# Shaping a nanobody against a heavy-metal-associated domain

The target is a heavy-metal-associated domain-containing protein from a Planctomycetota bacterium.

Target sequence: MSTYRIRNLNAGTPDSQRQRLKEKLLQIPSIQKVAILAHRREVRLTVIGMEPNPKMVKAVCDELGFMLEKRVTKRL

Starting nanobody, numbered sequentially along the chain: QVQLVESGGGSVQAGGSLRLSCAASGQISSIYFLGWFRQAPGKEREGVAALRVSDGSTYYADSVKGRFTVSLDNAKNTVYLQMNSLKPEDTALYYCAAFVLRRDSEDTASSIVYWGQGTQVTVSA

Every structure and every effect on binding described here comes from computation rather than experiment.

## The CDR3 and CDR2 loops

The first design carries S111Q, in CDR3, and is predicted to bind less well than the starting nanobody, which serves as the baseline. Glutamine lengthens a small polar side chain, but neither version can be placed reliably on the target, so no contact accounts for the difference.

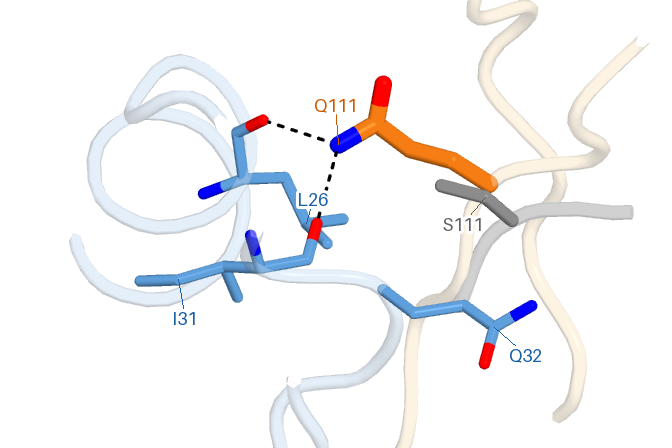
The S111Q swap near target Leu26, Ile31 and Gln32, with the old side chain in gray, the new one in orange and target residues in blue. Only one of the repeated predictions is pictured each time, with dashes for its possible hydrogen bonds; the description keeps to bonds found in a majority of the models.

If the baseline instead takes T108S, also in CDR3, it is expected to bind less strongly. Serine keeps threonine's hydroxyl and gives up its methyl group. The binding position remains uncertain, leaving the cause unknown.

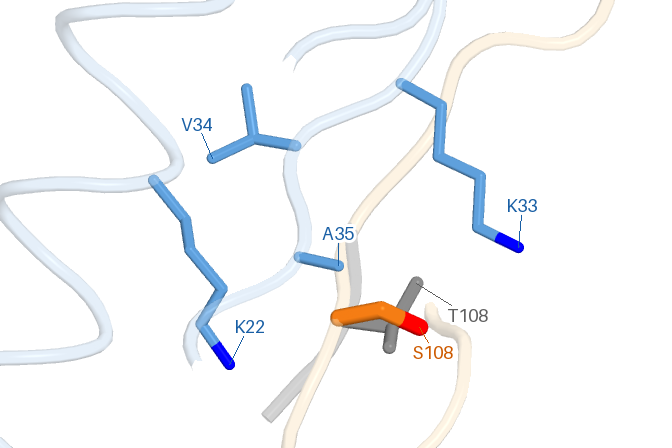
The T108S swap beside target Lys22, Lys33, Val34 and Ala35.

The CDR2 swap R52E appears to lower predicted affinity. It reverses a charge, but without a dependable model of the complex, repulsion from the target cannot be assumed.

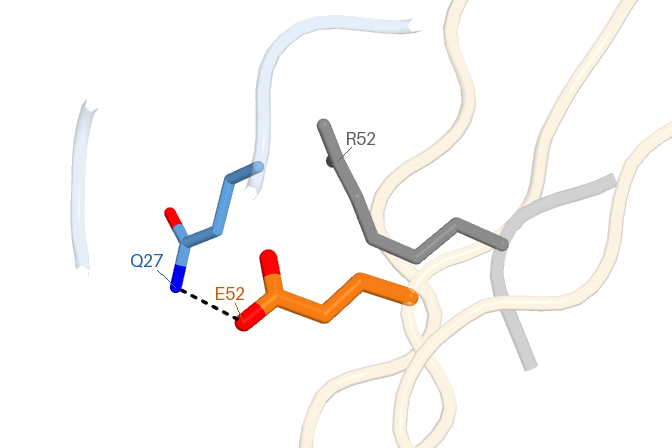
The R52E swap beside target Gln27.

The sequence containing D107E, in CDR3, is modelled to bind about as tightly as the baseline. The acid gains a methylene and keeps its charge. The pose stays unresolved, and the swap is not adopted.

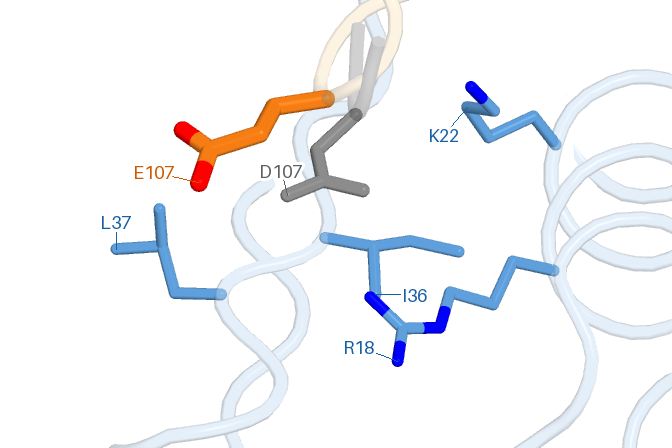
The D107E swap near target Arg18, Lys22, Ile36 and Leu37.

With D107G at the same position, the binder underperforms the baseline in predicted binding. Glycine removes the acid and loosens the backbone. Either change could matter, and there is still no trustworthy pose to distinguish them.

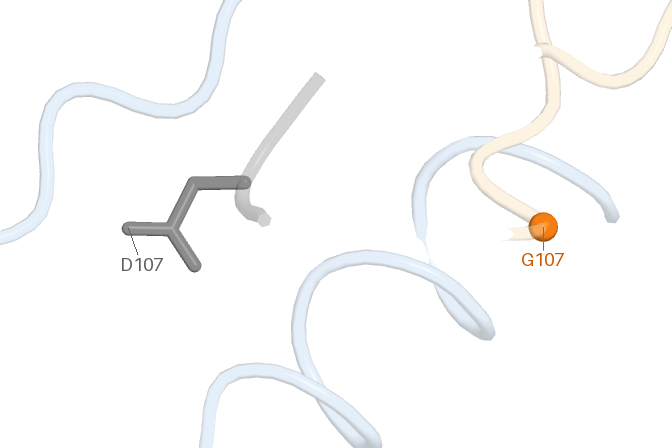
The D107G swap, with the old binder laid onto the new pose and no target residue close enough to draw.

## The middle of CDR3

Given A109L, the binder is predicted to hold the target more strongly, and this design becomes the baseline. A well-defined complex now emerges. The binder's Leu109 rests against Lys22, Glu23 and Leu26 on a target helix, while its backbone hydrogen-bonds to that of Val34 on a target strand. Leucine can cover both another leucine and the hydrocarbon stems of charged residues, which plausibly anchors CDR3 between helix and strand.

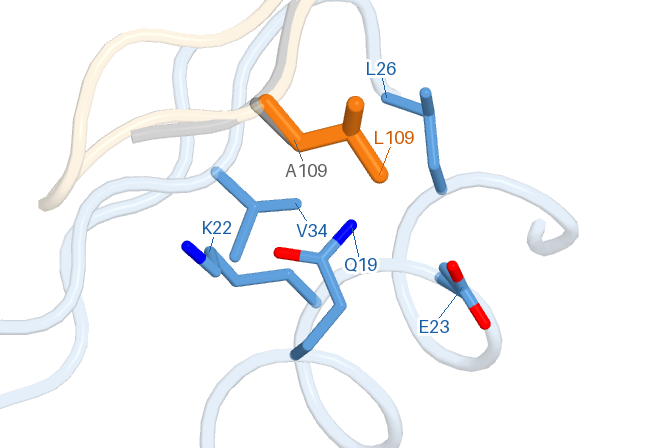
The A109L swap among target Gln19, Lys22, Glu23, Leu26 and Val34.

The swap S105P seems to leave computed affinity lower. Neither serine nor proline at this CDR3 position stays in contact with the target. Elsewhere, the binder's Asp107 gains a salt bridge to target Arg18, while its Phe33 loses target Pro29. Proline restricts the backbone, so its effect may travel through the shape of the loop.

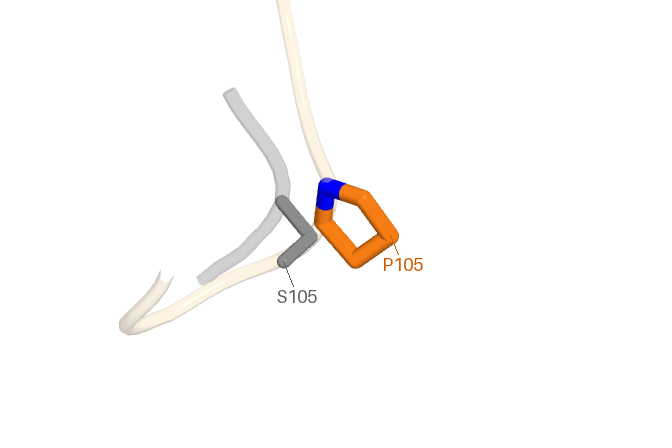
The S105P swap, with no target residue close enough to draw.

A sequence combining R52L in CDR2 with T108W and S111Y in CDR3 is predicted to bind more loosely. Leu52 gives up arginine's contact with target Gln27. Where Thr108 touches target Lys33, tryptophan spreads over Met1, Lys33, Val34, Ala35 and Arg44. Tyr111 keeps the backbone bond to target Gln32, lies against that residue and Leu26, and hydrogen-bonds to the Leu26 backbone.

The binder also gains contacts from Tyr32 to target Gln27 and from Asp107 to target Leu37, but its Tyr32 and Phe33 lose target Leu26 and Pro29, respectively. Covering more surface in one place can evidently accompany losses in another, although no single swap can be blamed.

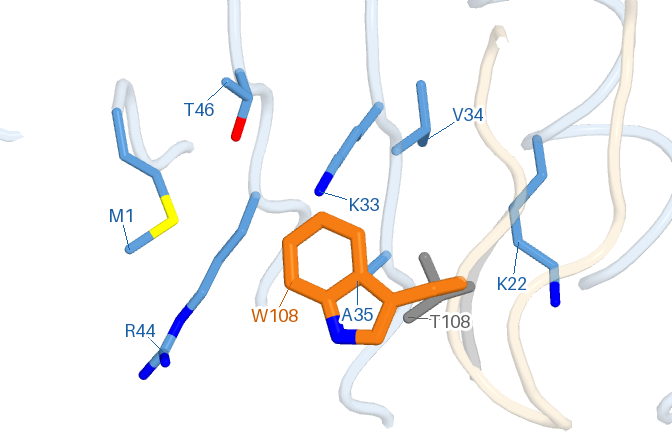
The T108W swap from this design, near target Met1, Lys33, Val34, Ala35 and Arg44.

Carrying T108L alone, the binder falls short of the baseline in predicted binding. Threonine's contact with target Lys33 gives way to a complex that can no longer be modelled with confidence. Threonine's branched shape favors an extended backbone, which may suit a segment running beside a target strand. Size alone is a poor explanation, since the tryptophan design retains a pose.

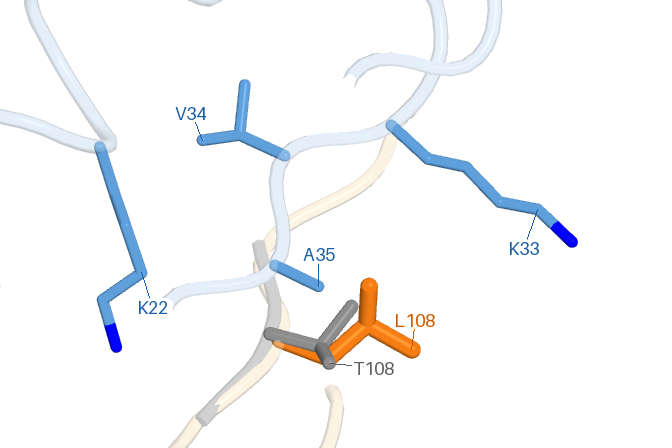
The T108L swap beside target Lys22, Lys33, Val34 and Ala35.

If the baseline receives S111A, it is expected to bind more strongly, and the swap is carried forward. The binder's Ser111 bonds to the backbone of target Gln32 through both its main chain and its side chain. Alanine keeps only the main-chain bond. The contacts do not explain the gain, though a hydroxyl must shed water to enter an interface, and this one may not repay that cost.

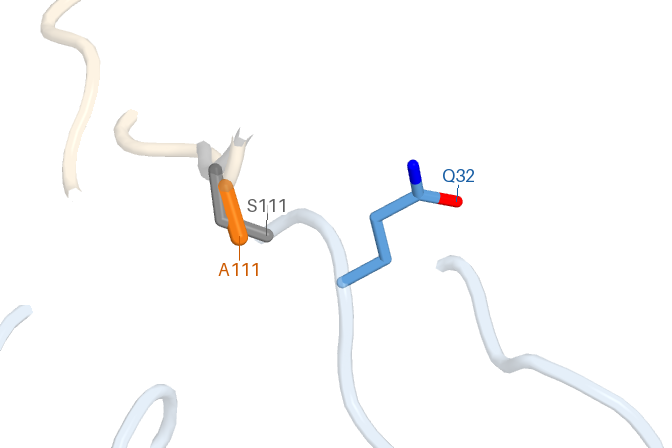
The S111A swap beside target Gln32.

## Around the target's Leu26 and Gln27

The CDR2 swap R52S appears to reduce predicted affinity. In this baseline, the binder's Arg52 hydrogen-bonds to Gln27 at the end of the target helix, whereas serine makes no lasting contact. In these surroundings, the shorter side chain probably cannot reach.

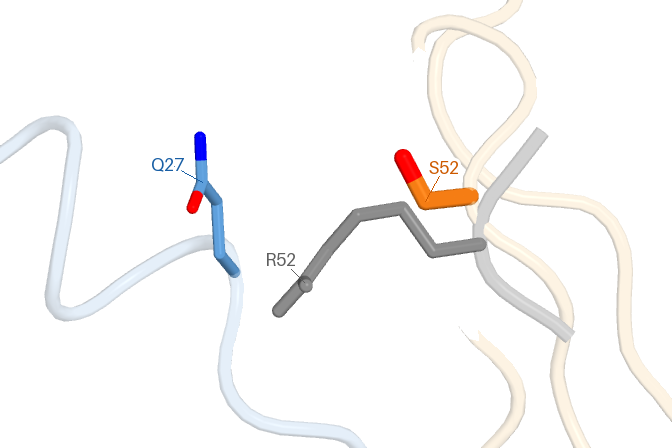
The R52S swap beside target Gln27.

The sequence containing D104Y, L109A and A111Y, all in CDR3, is modelled to bind more loosely. Asp104 only grazes target Lys33, while Tyr104 meets target Gln19. Ala109 keeps the Val34 backbone bond and touches Lys22 and Leu26 on the target, but no longer Glu23. Tyr111 again reaches target Leu26 and Gln32, and the binder's Ser105 gains a backbone hydrogen bond to target Lys22.

As in the earlier Tyr111 design, the binder's Tyr32 and Phe33 lose target Leu26 and Pro29. Crowding by the ring is one possibility, but undoing A109L could equally explain the outcome.

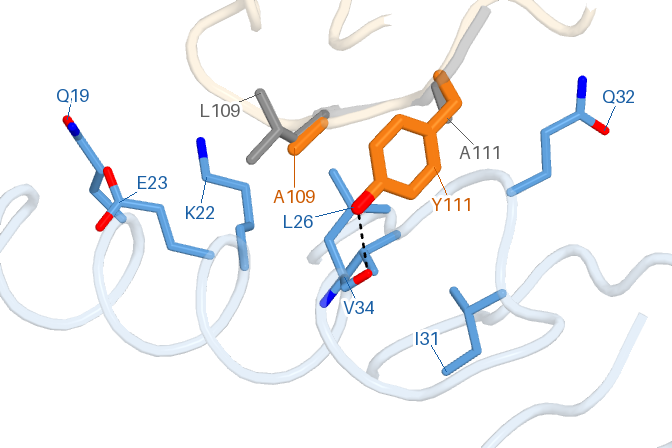
The L109A and A111Y swaps near target Lys22, Glu23, Leu26, Gln32 and Val34.

With the CDR3 swaps D104Q, D107E and V113W, the binder trails the baseline in predicted binding. Gln104 loses the faint contact with target Lys33, while Glu107 keeps the backbone bond to target Ile36 and adds contact with Leu37. Val113 sits against target Gln32 and Ile48, but tryptophan finds no stable partner.

The whole pose shifts. The binder's Tyr32 moves from target Leu26 to Glu23, and its Phe99 picks up Leu26. Its Phe33 and Phe37 lose target Pro29 and Ile48, respectively. A tryptophan too large for valine's place could cause this, though the swap is not tested alone.

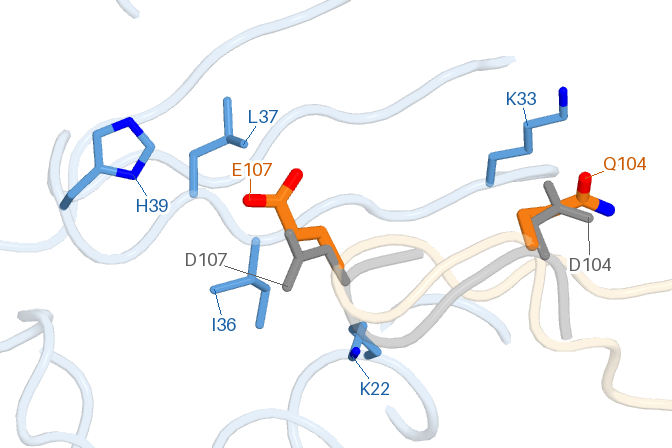
The D107E and D104Q swaps near target Lys22, Lys33, Ile36, Leu37 and His39.

If Y32F and F33T in CDR1 are joined with R52S in CDR2, the binder is predicted to bind more strongly, and all three enter the baseline. Phe32 covers target Leu26 and Gln27 as tyrosine does. Thr33 merely brushes target Gln27, giving up phenylalanine's contact with Pro29, which the binder's framework Phe37 now meets. Ser52 touches and hydrogen-bonds to target Gln27. The binder's Asp55 also gains a salt bridge to target Lys24, and its Arg45 a backbone bond to target Met50.

R52S is unfavorable alone, yet here the serine finds a partner. Smaller side chains at binder positions 33 and 52 may together let the target settle closer, so the credit belongs to the combination.

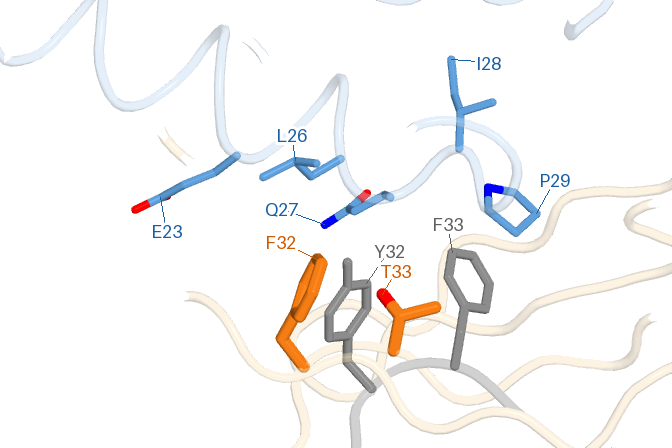
The Y32F and F33T swaps near target Glu23, Leu26, Gln27, Ile28 and Pro29.

## The base and middle of CDR3

The swap F99R, at the base of CDR3, leaves predicted affinity far higher and is carried forward. The binder's Phe99 simply lies against target Pro29. Arginine keeps that contact and adds hydrogen bonds to the backbone of target Leu26, Pro29 and Ile31, where the helix runs into a loop. Such a turn tends to expose carbonyl oxygens, which a phenyl ring cannot satisfy. Arginine's positively charged tip, rich in hydrogen-bond donors, suits them well and likely explains the large gain.

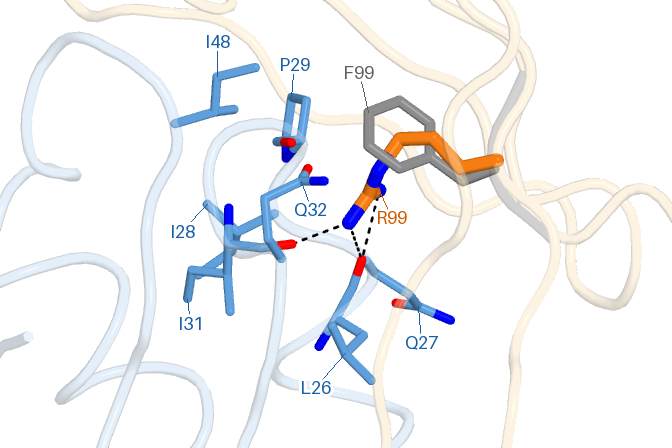
The F99R swap among target Leu26, Gln27, Ile28, Pro29 and Ile31.

The sequence containing L109Y is computed to bind about as tightly as the baseline, so leucine stays. Tyrosine keeps target Lys22, Glu23 and the Val34 backbone bond, and trades Leu26 for Gln19. The binder's Phe32 gains target Glu23, while its Leu101 loses target Leu26 and its Asp104 loses a salt bridge to target Lys33. These changes seem to balance, suggesting that the site accepts more than one bulky, largely nonpolar side chain.

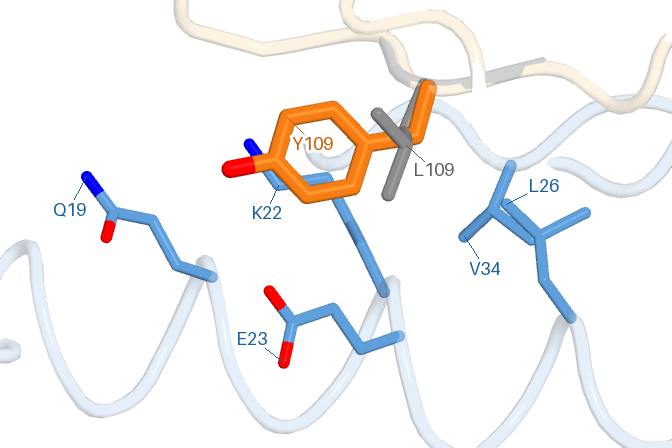
The L109Y swap among target Gln19, Lys22, Glu23, Leu26 and Val34.

Carrying R99L, D107L and A111F in CDR3, the binder falls far below the baseline in predicted binding, and no reliable pose remains. Leu99 cannot supply arginine's side-chain hydrogen bonds to the target backbone. The other swaps alter residues that pair with target main chain: Asp107 with Ile36, and Ala111 with Gln32. Losing the arginine probably contributes, given the effect of F99R alone, but the shares cannot be separated.

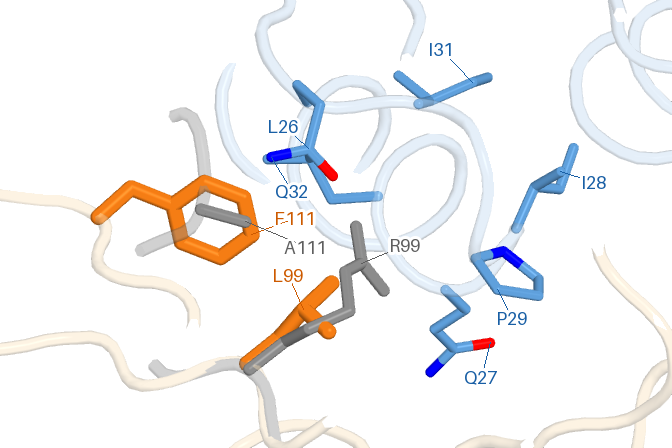
The R99L and A111F swaps near target Leu26, Pro29, Ile31 and Gln32, with the variant laid onto the earlier design's pose.

If the baseline takes Y59H in CDR2 with E106S and L109E in CDR3, it is expected to bind less strongly. His59 keeps tyrosine's contacts with target Ile28, Pro29 and Met56 and adds Gln27. Ser106 preserves the backbone hydrogen bond to target Lys22. Glu109 still meets target Leu26 and Val34 and bonds to Gln19, but it brings a negative charge close to target Glu23. The binder's Asp104 and Ser110 both lose target Lys33. Repulsion in place of leucine's nonpolar contact is a plausible cause, although L109E is not isolated.

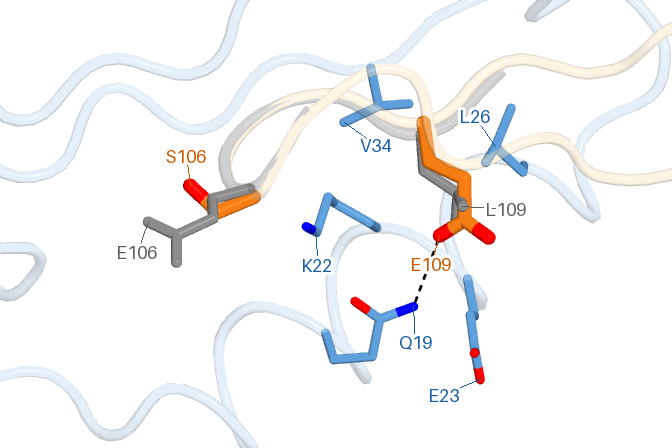
The L109E and E106S swaps near target Gln19, Lys22, Glu23, Leu26 and Val34.

## What the target wants from a binder

The best design carries Y32F, F33T, R52S, F99R, A109L and S111A. It has a confidently modelled interface and is predicted to bind far better than the starting nanobody.

Final sequence: QVQLVESGGGSVQAGGSLRLSCAASGQISSIFTLGWFRQAPGKEREGVAALSVSDGSTYYADSVKGRFTVSLDNAKNTVYLQMNSLKPEDTALYYCAARVLRRDSEDTLSAIVYWGQGTQVTVSA

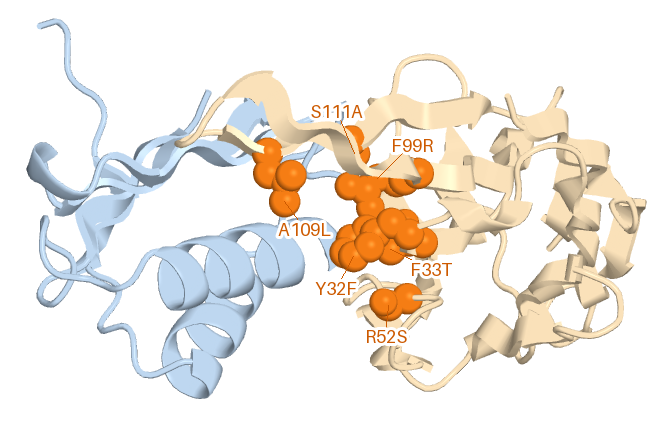
The whole final complex, with the target in pale blue, the binder in pale orange and side chains that differ from the start as orange spheres.

The predictions favor a CDR3 that runs along the target's strand, with the backbones of binder residues 107, 109 and 111 bonding to target Ile36, Val34 and Gln32. Binder position 109 suits a bulky nonpolar group, leucine or tyrosine, against the helix. Threonine is preferred at 108 and alanine at 111. The clearest preference is for arginine at 99, bonding to the target backbone around Pro29.

Beside these anchors, the models favor binder Phe32 over target Leu26 and Gln27, together with small polar residues at 33 and 52, a preference seen only as a set. Binder Asp55 and Asp104 pair with target Lys24 and Lys33, while Phe37, Tyr59 and Trp115 cover the nonpolar surface around target Pro29 and Ile48.

The predictions disfavor proline at binder position 105, leucine at 108 and shortening Arg52 on its own. With less certainty, because the swaps come in groups, they also argue against removing Arg99, putting large rings at 111 or 113, and placing an acid at 109 next to the target's Glu23.